Client: This site poses a chemical problem. The target, the Rap1a immunity protein domain-containing protein from Microvirga ossetica, offers a largely nonpolar helical surface, with polar side chains at its edges and a loop alongside. A binder has to cover the greasy part snugly without leaving polar groups unpartnered. These are the two chains.
Target: MMFRTFVLAACVFAASAAPSQAEMTAREFLTQHSNSQNGRAFLAGLSVAYGWIGASGNTKIFCPPESISITIDQNIELIKRYLATAPDPDKDDPLGLILLVGLRSAFPCKK
Starting binder, 75 residues: QLFEEEFYKELDENPEAVIAGFLAYAQKDGDDAKLLADLAKKKENASEEEVKKIVEKMKKILLKMFKKAKKAAKQ

The two are predicted to dock like this:
């Protein structure tokens, strides 16, 4: 059966995601992946990656409220809410960036 | 509100998608992130039984990274 097909697609997808900045856009996620079981799992993994980066104390613009403590639906809502008012070109920004902007807007970093 | 419980559920039910999401954005900073990416590549050519072993290793590594991130950010 077709686990091998999914595995190949996942590996190709993961391999095509360069170790730096290449990632799914927010528009692509919302239109193609946010309503699927795979899309929710993907966002869960992305949120952990973001918590990993934020927990390293590496950027002044990222202050998660309790690192990865908000729900998957809350993450989706933050993305949707930001994109509902964002200029159209911003919707093609990386999903991770848009989630960060949503988190920063909801839970601002202060001095 | 309990992302941790949701993450455990998603990782148990759909580990490959969770791992793909993590690797799409994760910087390959640190040994665990590099190992995770290497295991994802090795999985491409693995038999069905080997894939199960590799996925279990990847789940453990990702859980370790999650717990580390949670602890560091909380305090």
């Amino acid at each position: 059966m077709m686990f091998r097909t999914f595995v190949l697609a996942a590996c190709v997808f993961a391999a095509s995601a360069a170790p730096s900045q290449a990632e799914m856009t927010a528009r692509e996620f919302l239109t193609q992946h946010s309503n699927s079981q795979n899309g929710r799992a993907f966002l869960a993994g992305l949120s952990v990656a973001y918590g990993w980066i934020g927990a390293s104390g590496n950027t002044k613009i990222f202050c998660p409220p309790e690192s990865i403590s908000i729900t998957i639906d809350q993450n989706i809502e933050l993305i949707k809410r930001y994109l509902a008012t964002a200029p159209d070109p911003d919707k093609d920004d990386p999903l991770g960036l848009i989630l960060l902007v949503g988190l920063r807007s909801a839970f601002p970093c202060k001095k | 509100q309990l992302f941790e419980e949701e993450f455990y559920k998603e990782l148990d039910e759909n580990p490959e998608a969770v791992i793909a999401g993590f690797l799409a954005y994760a910087q390959k900073d640190g040994d665990d992130a590099k190992l995770l990416a290497d295991l994802a590549k090795k999985k491409e050519n693995a038999s069905e039984e080997e894939v199960k072993k590799i996925v279990e290793k990847m789940k453990k590594i990702l859980l370790k990274m999650f717990k580390k991130a949670k602890k560091a950010a909380k305090q």

Consultant: Every mutation we discuss is in the binder. The structures and the verdicts on binding are all computed from modelled interfaces, and none of them is measured. In the starting model, the binder's first loop and helices 1, 2 and 4 face the target. F22 covers the target's G45, V48 and A49, while M65 lies against the target's W52.

Client: Explain how E44P+M65Q, in helices 3 and 4, changes binding to the target.

Consultant: It is predicted to erode binding severely. In the parent sequence E44 only grazes the target's L8, while M65 rests on the target's W52. The mutant has no reliably modelled interface, so the new contacts can't be read. Glutamine is more polar than methionine and probably suits W52 less well, but proline can also disrupt a helix, and the pair doesn't separate the two. The parent sequence stands.

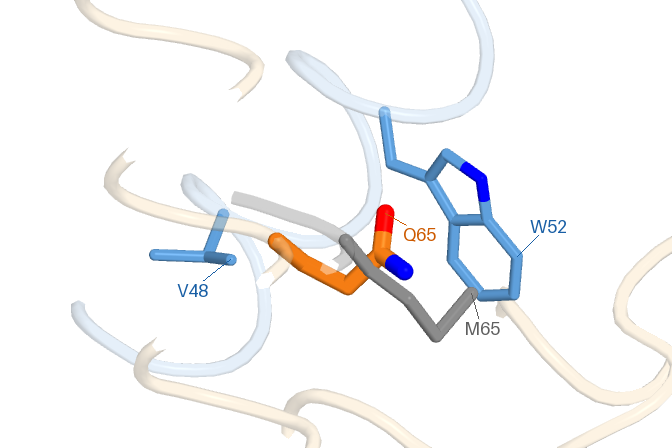
Close-up of M65Q, old side chain gray and new one orange, with the target's V48 and W52 in blue. These views use one predicted model apiece and draw its polar contacts as dashes; the text counts only contacts that most of the models share.

Client: Is it true that E6I+E16V, in helices 1 and 2, would leave binding to the target unaffected?

Consultant: No, binding would drop sharply, according to the prediction. E6 touches the target's T71 and I72, and its side chain hydrogen-bonds to the backbone of I72. E16 has only a faint contact with the target's V7. The mutant's placement on the target is too uncertain to interpret. Isoleucine can't make E6's hydrogen bond, which may be the main loss, though E16V changes alongside it. The parent sequence is unchanged.

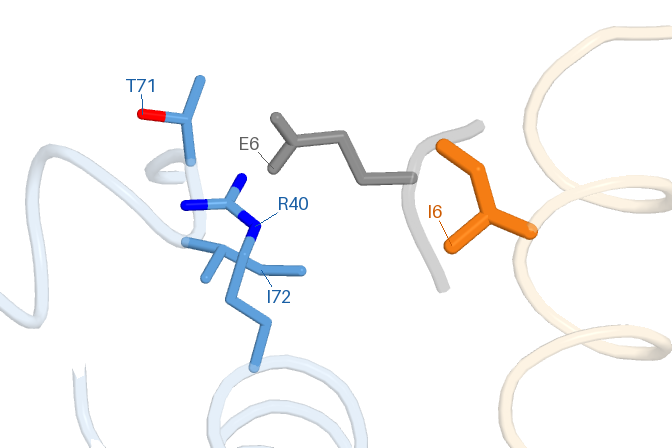
Close-up of E6I, with the mutant laid onto the earlier pose and the target's R40, T71 and I72 drawn.

Client: Tell me whether V18P+K43F, in helices 2 and 3, affects how the binder binds the target.

Consultant: It seems to: binding is predicted to weaken greatly. V18 sits against the target's A41, and K43 has no lasting contact with the target. Neither new residue can be assigned contacts, because the modelled complex is not dependable. Proline fits poorly inside a helix, so V18P is a likely culprit, but K43F is not ruled out. Neither mutation is kept.

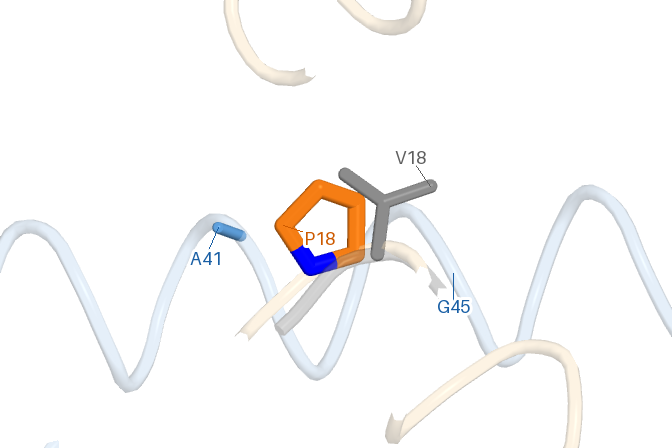
Close-up of V18P, with the target's A41 and G45 drawn.

Client: How does N14L, a single mutation in the loop between helices 1 and 2, change binding to the target?

Consultant: It is expected to erode binding heavily. N14 hydrogen-bonds to the target's N38 and touches the target's A41. With leucine, the model gives no trustworthy arrangement at the interface. Leucine's side chain can't hydrogen-bond, so N38 probably loses its partner. The parent sequence keeps N14.

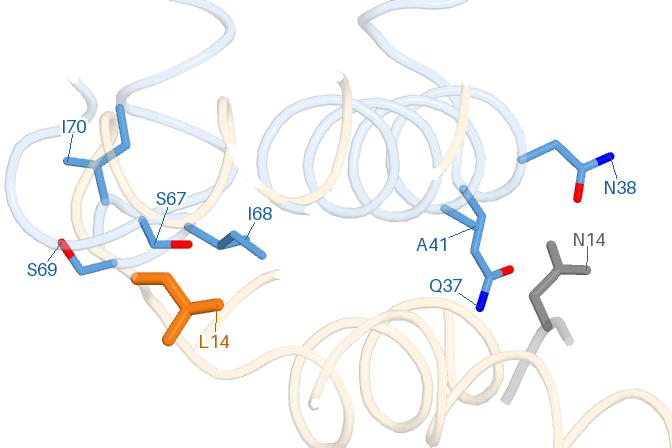
Close-up of N14L, laid onto the earlier pose, with the target's Q37, N38, A41, S67, I68, S69 and I70 drawn.

Client: Would Q1M+N14H, one mutation at the start of the chain and one in that same loop, leave binding unaffected?

Consultant: No, binding would rise, by the prediction. Q1 only brushes the target's S69 and I70. M1 packs against the target's G51, and its backbone pairs with the backbones of I68 and I70. H14 gives up the hydrogen bond to N38 but touches the target's Q37 as well as A41. F3 also gains a backbone hydrogen bond to I70. The better-anchored first strand of loop may account for the gain, though the two mutations aren't separated. Both carry forward, so the parent sequence now has M1 and H14.

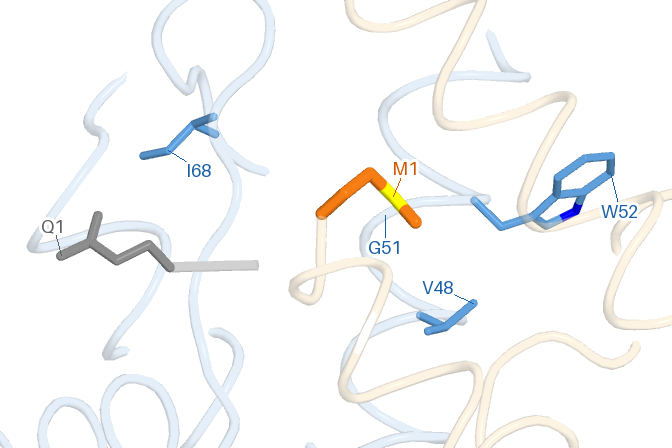
Close-up of Q1M, with the old binder laid onto the new pose and the target's V48, G51, W52 and I68 drawn.

Client: Tell me whether L2A+A73M, in the first loop and helix 4, affects how the binder binds.

Consultant: It seems to: binding is predicted to weaken. L2 fills in against the target's A44, V48, T71 and I72, whereas A2 only skims S69. M73 makes just faint contact with the target's G51 and P64. F3 picks up A44, S47 and V48, but M1 loses G51 and both M1 and F3 lose their backbone bonds to I70. Alanine is probably too small to replace leucine here, though A73M is part of the same mutant. The parent sequence stays.

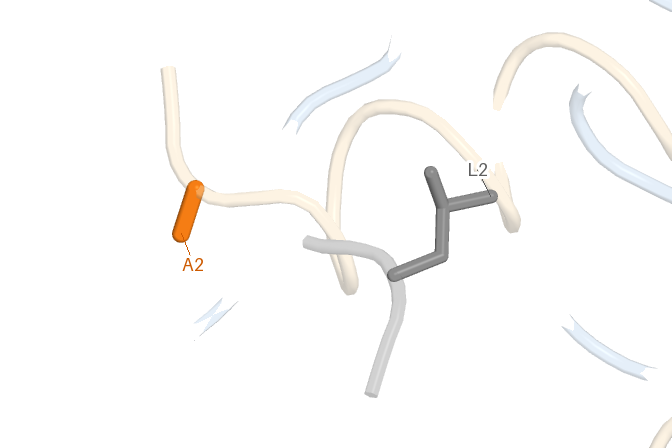
Close-up of L2A, with the old binder laid onto the new pose and no target residue near enough to be drawn.

Client: Explain how Y25I, in helix 2, changes binding to the target.

Consultant: It is predicted to boost binding. Y25 rests on the target's L46 and Y50. I25 keeps both and adds the target's A49. As the only mutation here, it can take the credit: a smaller, wholly nonpolar side chain appears to suit this greasy patch better than tyrosine with its hydroxyl. I25 joins the parent sequence.

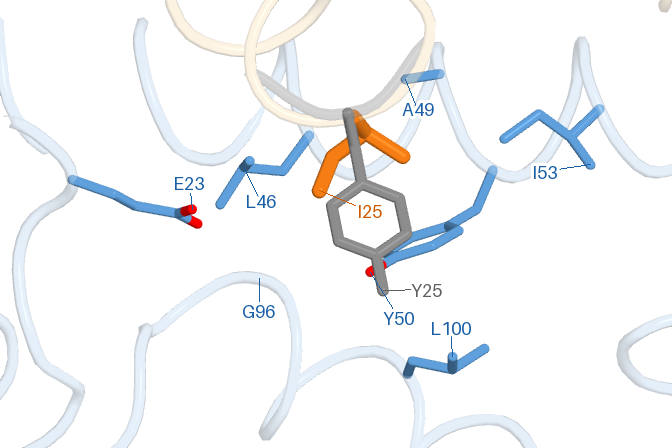
Close-up of Y25I, with the target's E23, L46, A49, Y50, I53, G96 and L100 drawn.

Client: Is it true that F66L+Q75E, in helix 4 and the tail after it, would make no difference to binding?

Consultant: No, binding would drop, the model suggests. F66 packs on the target's V48, and L66 touches both V48 and W52. Residue 75 has no steady contact with the target in either form. Elsewhere, M1 loses its backbone hydrogen bond to I68. The side-chain contacts at 66 don't explain the decline, and the pair leaves its source open. Neither mutation is adopted.

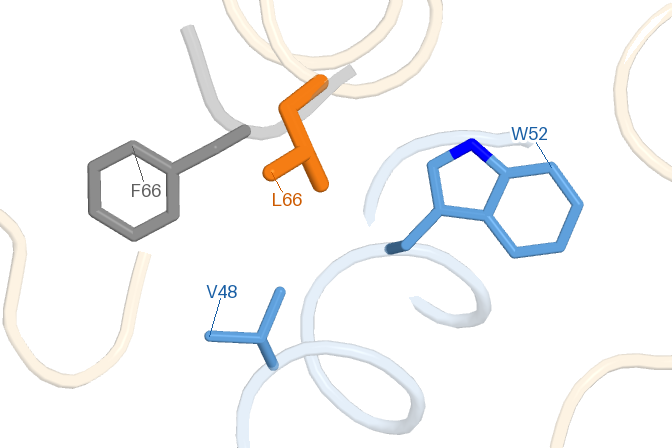
Close-up of F66L, with the target's V48 and W52 drawn.

Client: Does F3K, in the first loop, affect how the binder binds the target?

Consultant: It doesn't appear to; predicted binding is about the same. F3 touches the target's S69 and T71, and its backbone pairs with that of I70. K3 keeps the backbone bond and T71 but gives up S69. The bond to I70 comes from the backbone, so it can survive a change of side chain, which probably helps this position tolerate lysine. The parent sequence keeps F3.

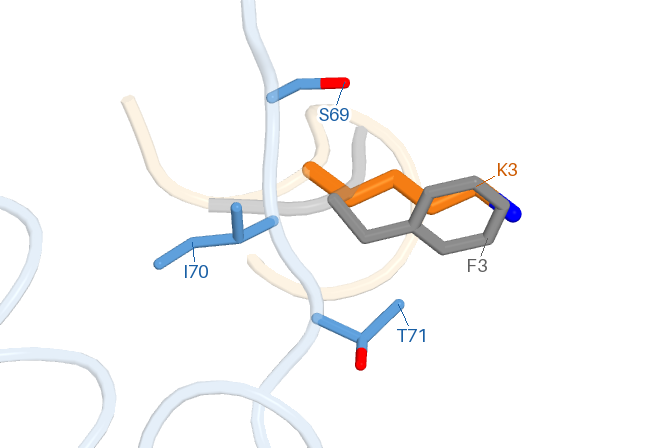
Close-up of F3K, with the target's S69, I70 and T71 drawn.

Client: How does L2D, right beside it, change binding?

Consultant: It is predicted to erode binding. L2 packs on the target's A44, S47, V48, T71 and I72, and D2 holds none of them. F3 takes up A44, S47 and V48, yet M1 loses G51 and its backbone bonds to I68 and I70. A charged side chain is likely a poor substitute for leucine in this nonpolar pocket. This mutation stands alone, so the loss belongs to it. L2 stays in the parent sequence.

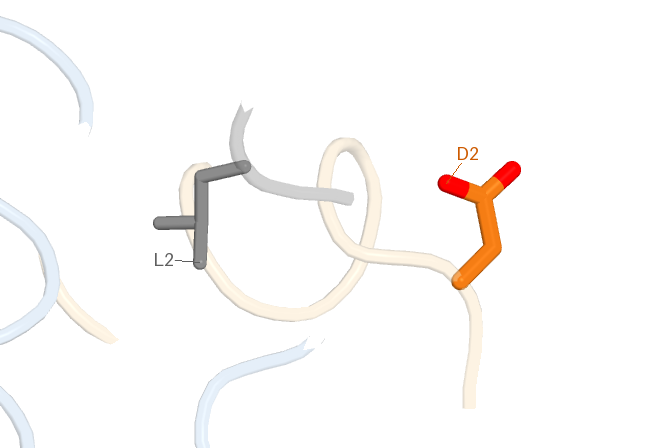
Close-up of L2D, with the old binder laid onto the new pose and no target residue near enough to be drawn.

Client: Would E10M+A24L, in helices 1 and 2, leave binding to the target unaffected?

Consultant: No, binding would rise, as predicted. E10 packs on the target's A41, A44 and I72, and M10 keeps A41 and I72. A24 barely reaches the target's E23, F42 and L46, while L24 packs firmly on E23 and F42. H14 also gains a hydrogen bond to N38, though L2 loses S47. Larger or more nonpolar side chains probably suit these surfaces, but the two mutations share the credit. M10 and L24 both enter the parent sequence.

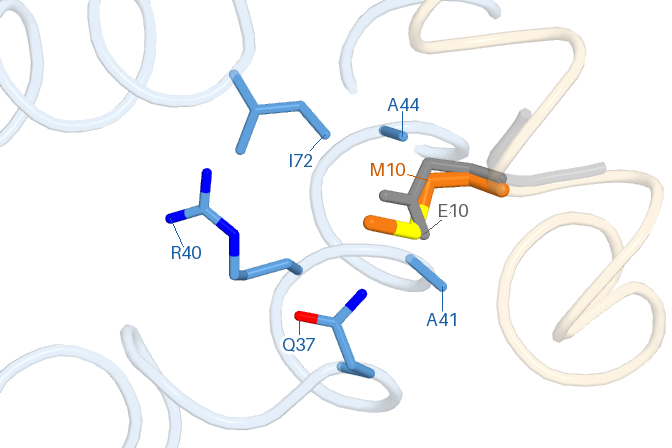
Close-up of E10M, with the target's Q37, R40, A41, A44 and I72 drawn.

Client: Tell me whether G21E+F22M, neighbors in helix 2, affects how the binder binds.

Consultant: It seems to: binding is predicted to weaken drastically. G21 lies close to the target's F42, G45 and L46 with only light contact. F22 packs on the target's G45, V48, A49 and W52. The mutant yields no interface worth reading in detail. Glutamate brings bulk and charge to a tight, nonpolar spot, a plausible cause, but the loss of F22's aromatic ring could matter too. The parent sequence is retained.

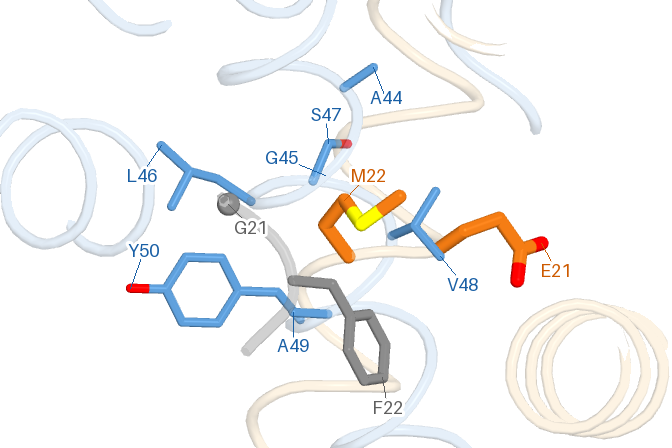
Close-up of G21E and F22M, laid onto the earlier pose, with the target's A44, G45, L46, S47, V48, A49 and Y50 drawn.

Client: Explain how M1E+G21Y, in the first loop and helix 2, changes binding to the target.

Consultant: It is predicted to erode binding very strongly. M1 packs on the target's G51 and shares backbone hydrogen bonds with I68 and I70. G21 again only skims F42, G45 and L46. No sound placement of the mutant emerges, so its contacts stay unknown. Tyrosine is far larger than glycine and may not fit, but the charge at position 1 changes too. Both positions revert to the parent sequence.

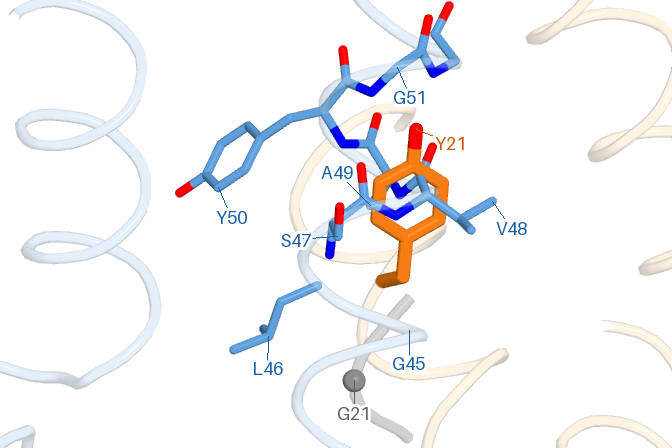
Close-up of G21Y, laid onto the earlier pose, with the target's G45, L46, S47, V48, A49, Y50, G51 and W52 drawn.

Client: Is it true that F3Y+A20L, in the first loop and helix 2, would leave binding unaffected?

Consultant: Yes, essentially unaffected, by the prediction. Y3 keeps the backbone bond to I70 and the contact with the target's T71, losing S69. A20 and L20 both pack on the target's F42. With the main contacts largely preserved, a level result is reasonable. The parent sequence carries on with F3 and A20.

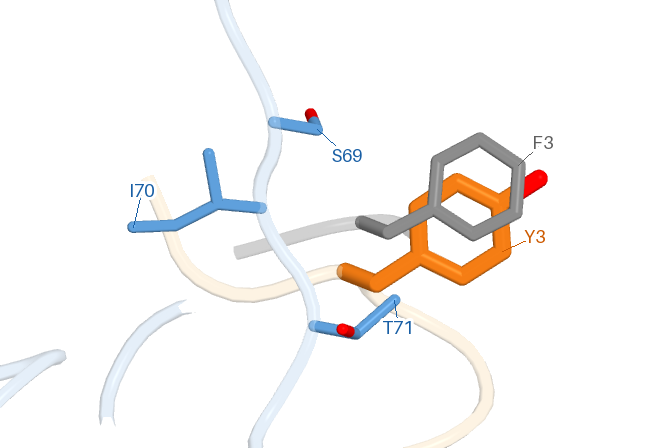
Close-up of F3Y, with the target's S69, I70 and T71 drawn.

Client: Does M10F, a single mutation in helix 1, affect how the binder binds the target?

Consultant: It seems to: binding is predicted to weaken enormously. M10 packs on the target's A41 and I72. With phenylalanine, the modelled complex is too unsure to show what replaces those contacts. Both residues are nonpolar, so the likelier problem is the bulk and stiffness of the ring. M10 remains.

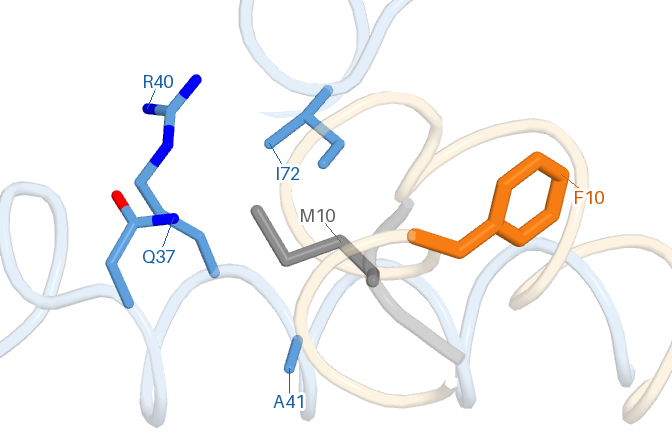
Close-up of M10F, laid onto the earlier pose, with the target's Q37, R40, A41 and I72 drawn.

Client: How does D29N+A73L, in the loop after helix 2 and in helix 4, change binding?

Consultant: It is predicted to leave binding much as it is. Residue 29 touches the target's I53, and its backbone hydrogen-bonds to W52; asparagine preserves both. A73 only grazes the target's E66 and S67, while L73 packs on G51 and A55. The contacts don't show why that extra packing brings no predicted gain. The parent sequence is unaltered.

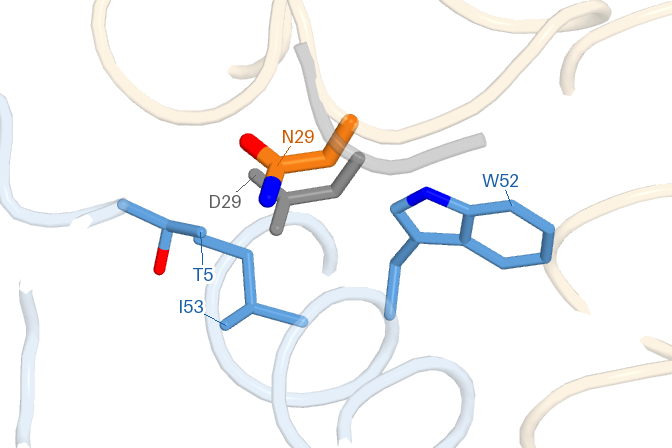
Close-up of D29N, with the target's T5, W52 and I53 drawn.

Client: Would F3W+L24I, in the first loop and helix 2, leave binding to the target unaffected?

Consultant: Yes, more or less unaffected, the prediction says. W3 keeps the target's S69 and the backbone bond to I70 but drops T71. I24 holds E23 and F42 and adds the target's L46. Leucine and isoleucine are similar in size and polarity, which fits the small effect. F3 and L24 stay.

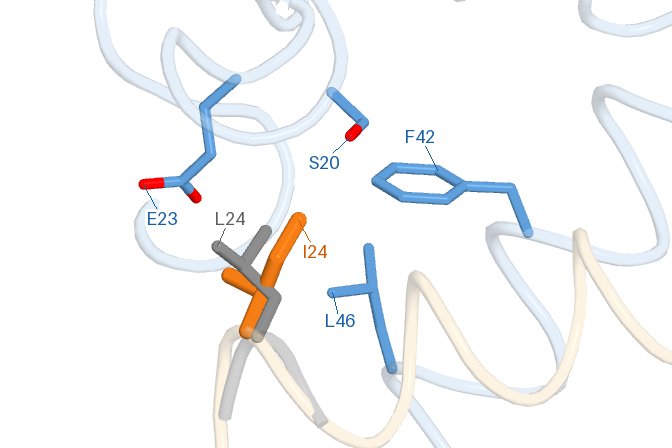
Close-up of L24I, with the target's S20, E23, F42 and L46 drawn.

Client: Tell me whether H14N+A17Q, in the loop before helix 2 and in helix 2 itself, affects how the binder binds.

Consultant: It doesn't appear to; predicted binding is about level. H14 packs on the target's Q37 and A41 and hydrogen-bonds to N38. N14 keeps A41 and the bond to N38. Residue 17 touches N38 and A41 in either form, and the binder's E13 gains a hydrogen bond to Q37. Asparagine and histidine are both polar, so either can probably serve N38. The parent sequence keeps H14 and A17.

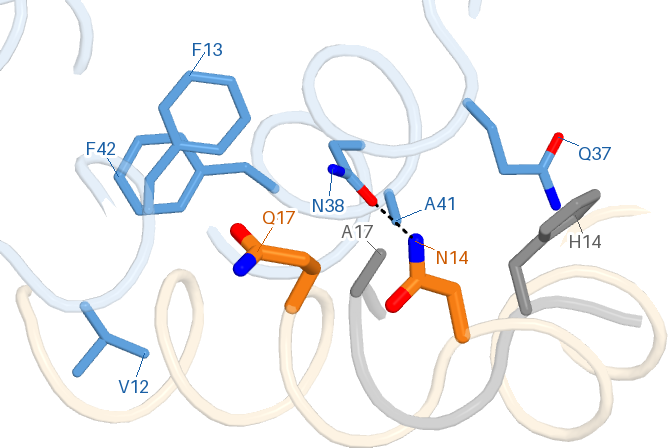
Close-up of H14N and A17Q, with the target's V12, F13, Q37, N38, A41 and F42 drawn.

Client: Explain how A17G, in helix 2, changes binding to the target.

Consultant: It is predicted to leave binding about as it is. A17 packs on the target's N38 and A41, whereas G17 barely meets A41 and F42. M10 also loses I72, and A20 loses F42. Those losses would suggest a decline, so the contacts don't explain the level result. A17 is kept.

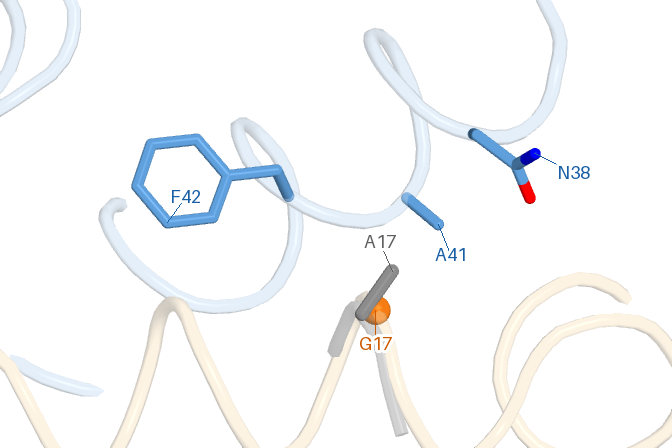
Close-up of A17G, with the target's N38, A41 and F42 drawn.

Client: Which sequence comes out best overall?

Consultant: The parent sequence as it now stands, which is the starting binder with Q1M+E10M+N14H+A24L+Y25I. It is predicted to bind far better than the start, and its interface is modelled with confidence.
Best binder: MLFEEEFYKMLDEHPEAVIAGFLLIAQKDGDDAKLLADLAKKKENASEEEVKKIVEKMKKILLKMFKKAKKAAKQ

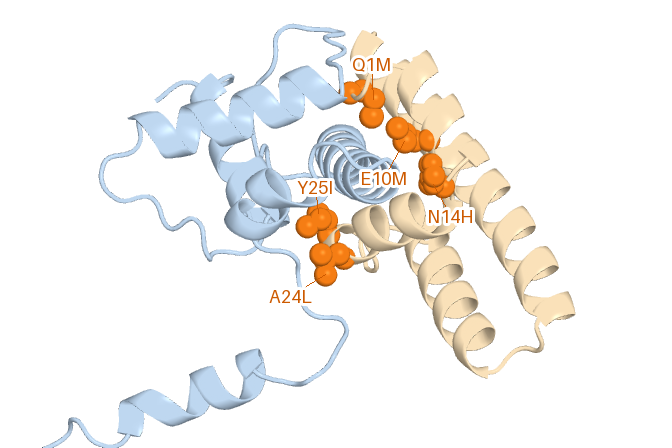
The whole final complex, target pale blue and binder pale orange, with the side chains that differ from the start as orange spheres.

Client: What does this target want from a binder?

Consultant: The predictions favor a nonpolar first loop whose backbone pairs with the target's I68 and I70. Position 2 wants leucine against A44, V48, T71 and I72: aspartate alone weakens predicted binding, and alanine does so in a pair. Position 3 is forgiving, since lysine alone, and tyrosine or tryptophan in pairs, hold level.

In helix 1, E6 is worth keeping for its hydrogen bond to the backbone of I72, though its replacement is tried only alongside E16V. Position 10 favors slim, flexible methionine over bulky phenylalanine; its advantage over glutamate comes bundled with A24L. Position 14 wants a polar side chain near N38. Histidine and asparagine both serve, while leucine alone is predicted to be very costly.

Helix 2 covers the greasy center. Isoleucine at 25 is the clearest single gain, against L46, A49 and Y50. Leucine or isoleucine suits 24, beside E23 and F42, and position 17 tolerates change. Glycine at 21 and phenylalanine at 22 look worth preserving, though every mutant there changes two residues. In helix 4, M65 and F66 face W52 and V48, and their replacements also fare worse only in pairs.

So the things to avoid are charge in the pocket at position 2, a bulky ring at 10 and a nonpolar side chain at 14. Be wary, with less certainty, of proline within helix 2 and of anything large at 21. Extra contacts alone are no guarantee either: A73L adds some, in a pair, without any predicted gain.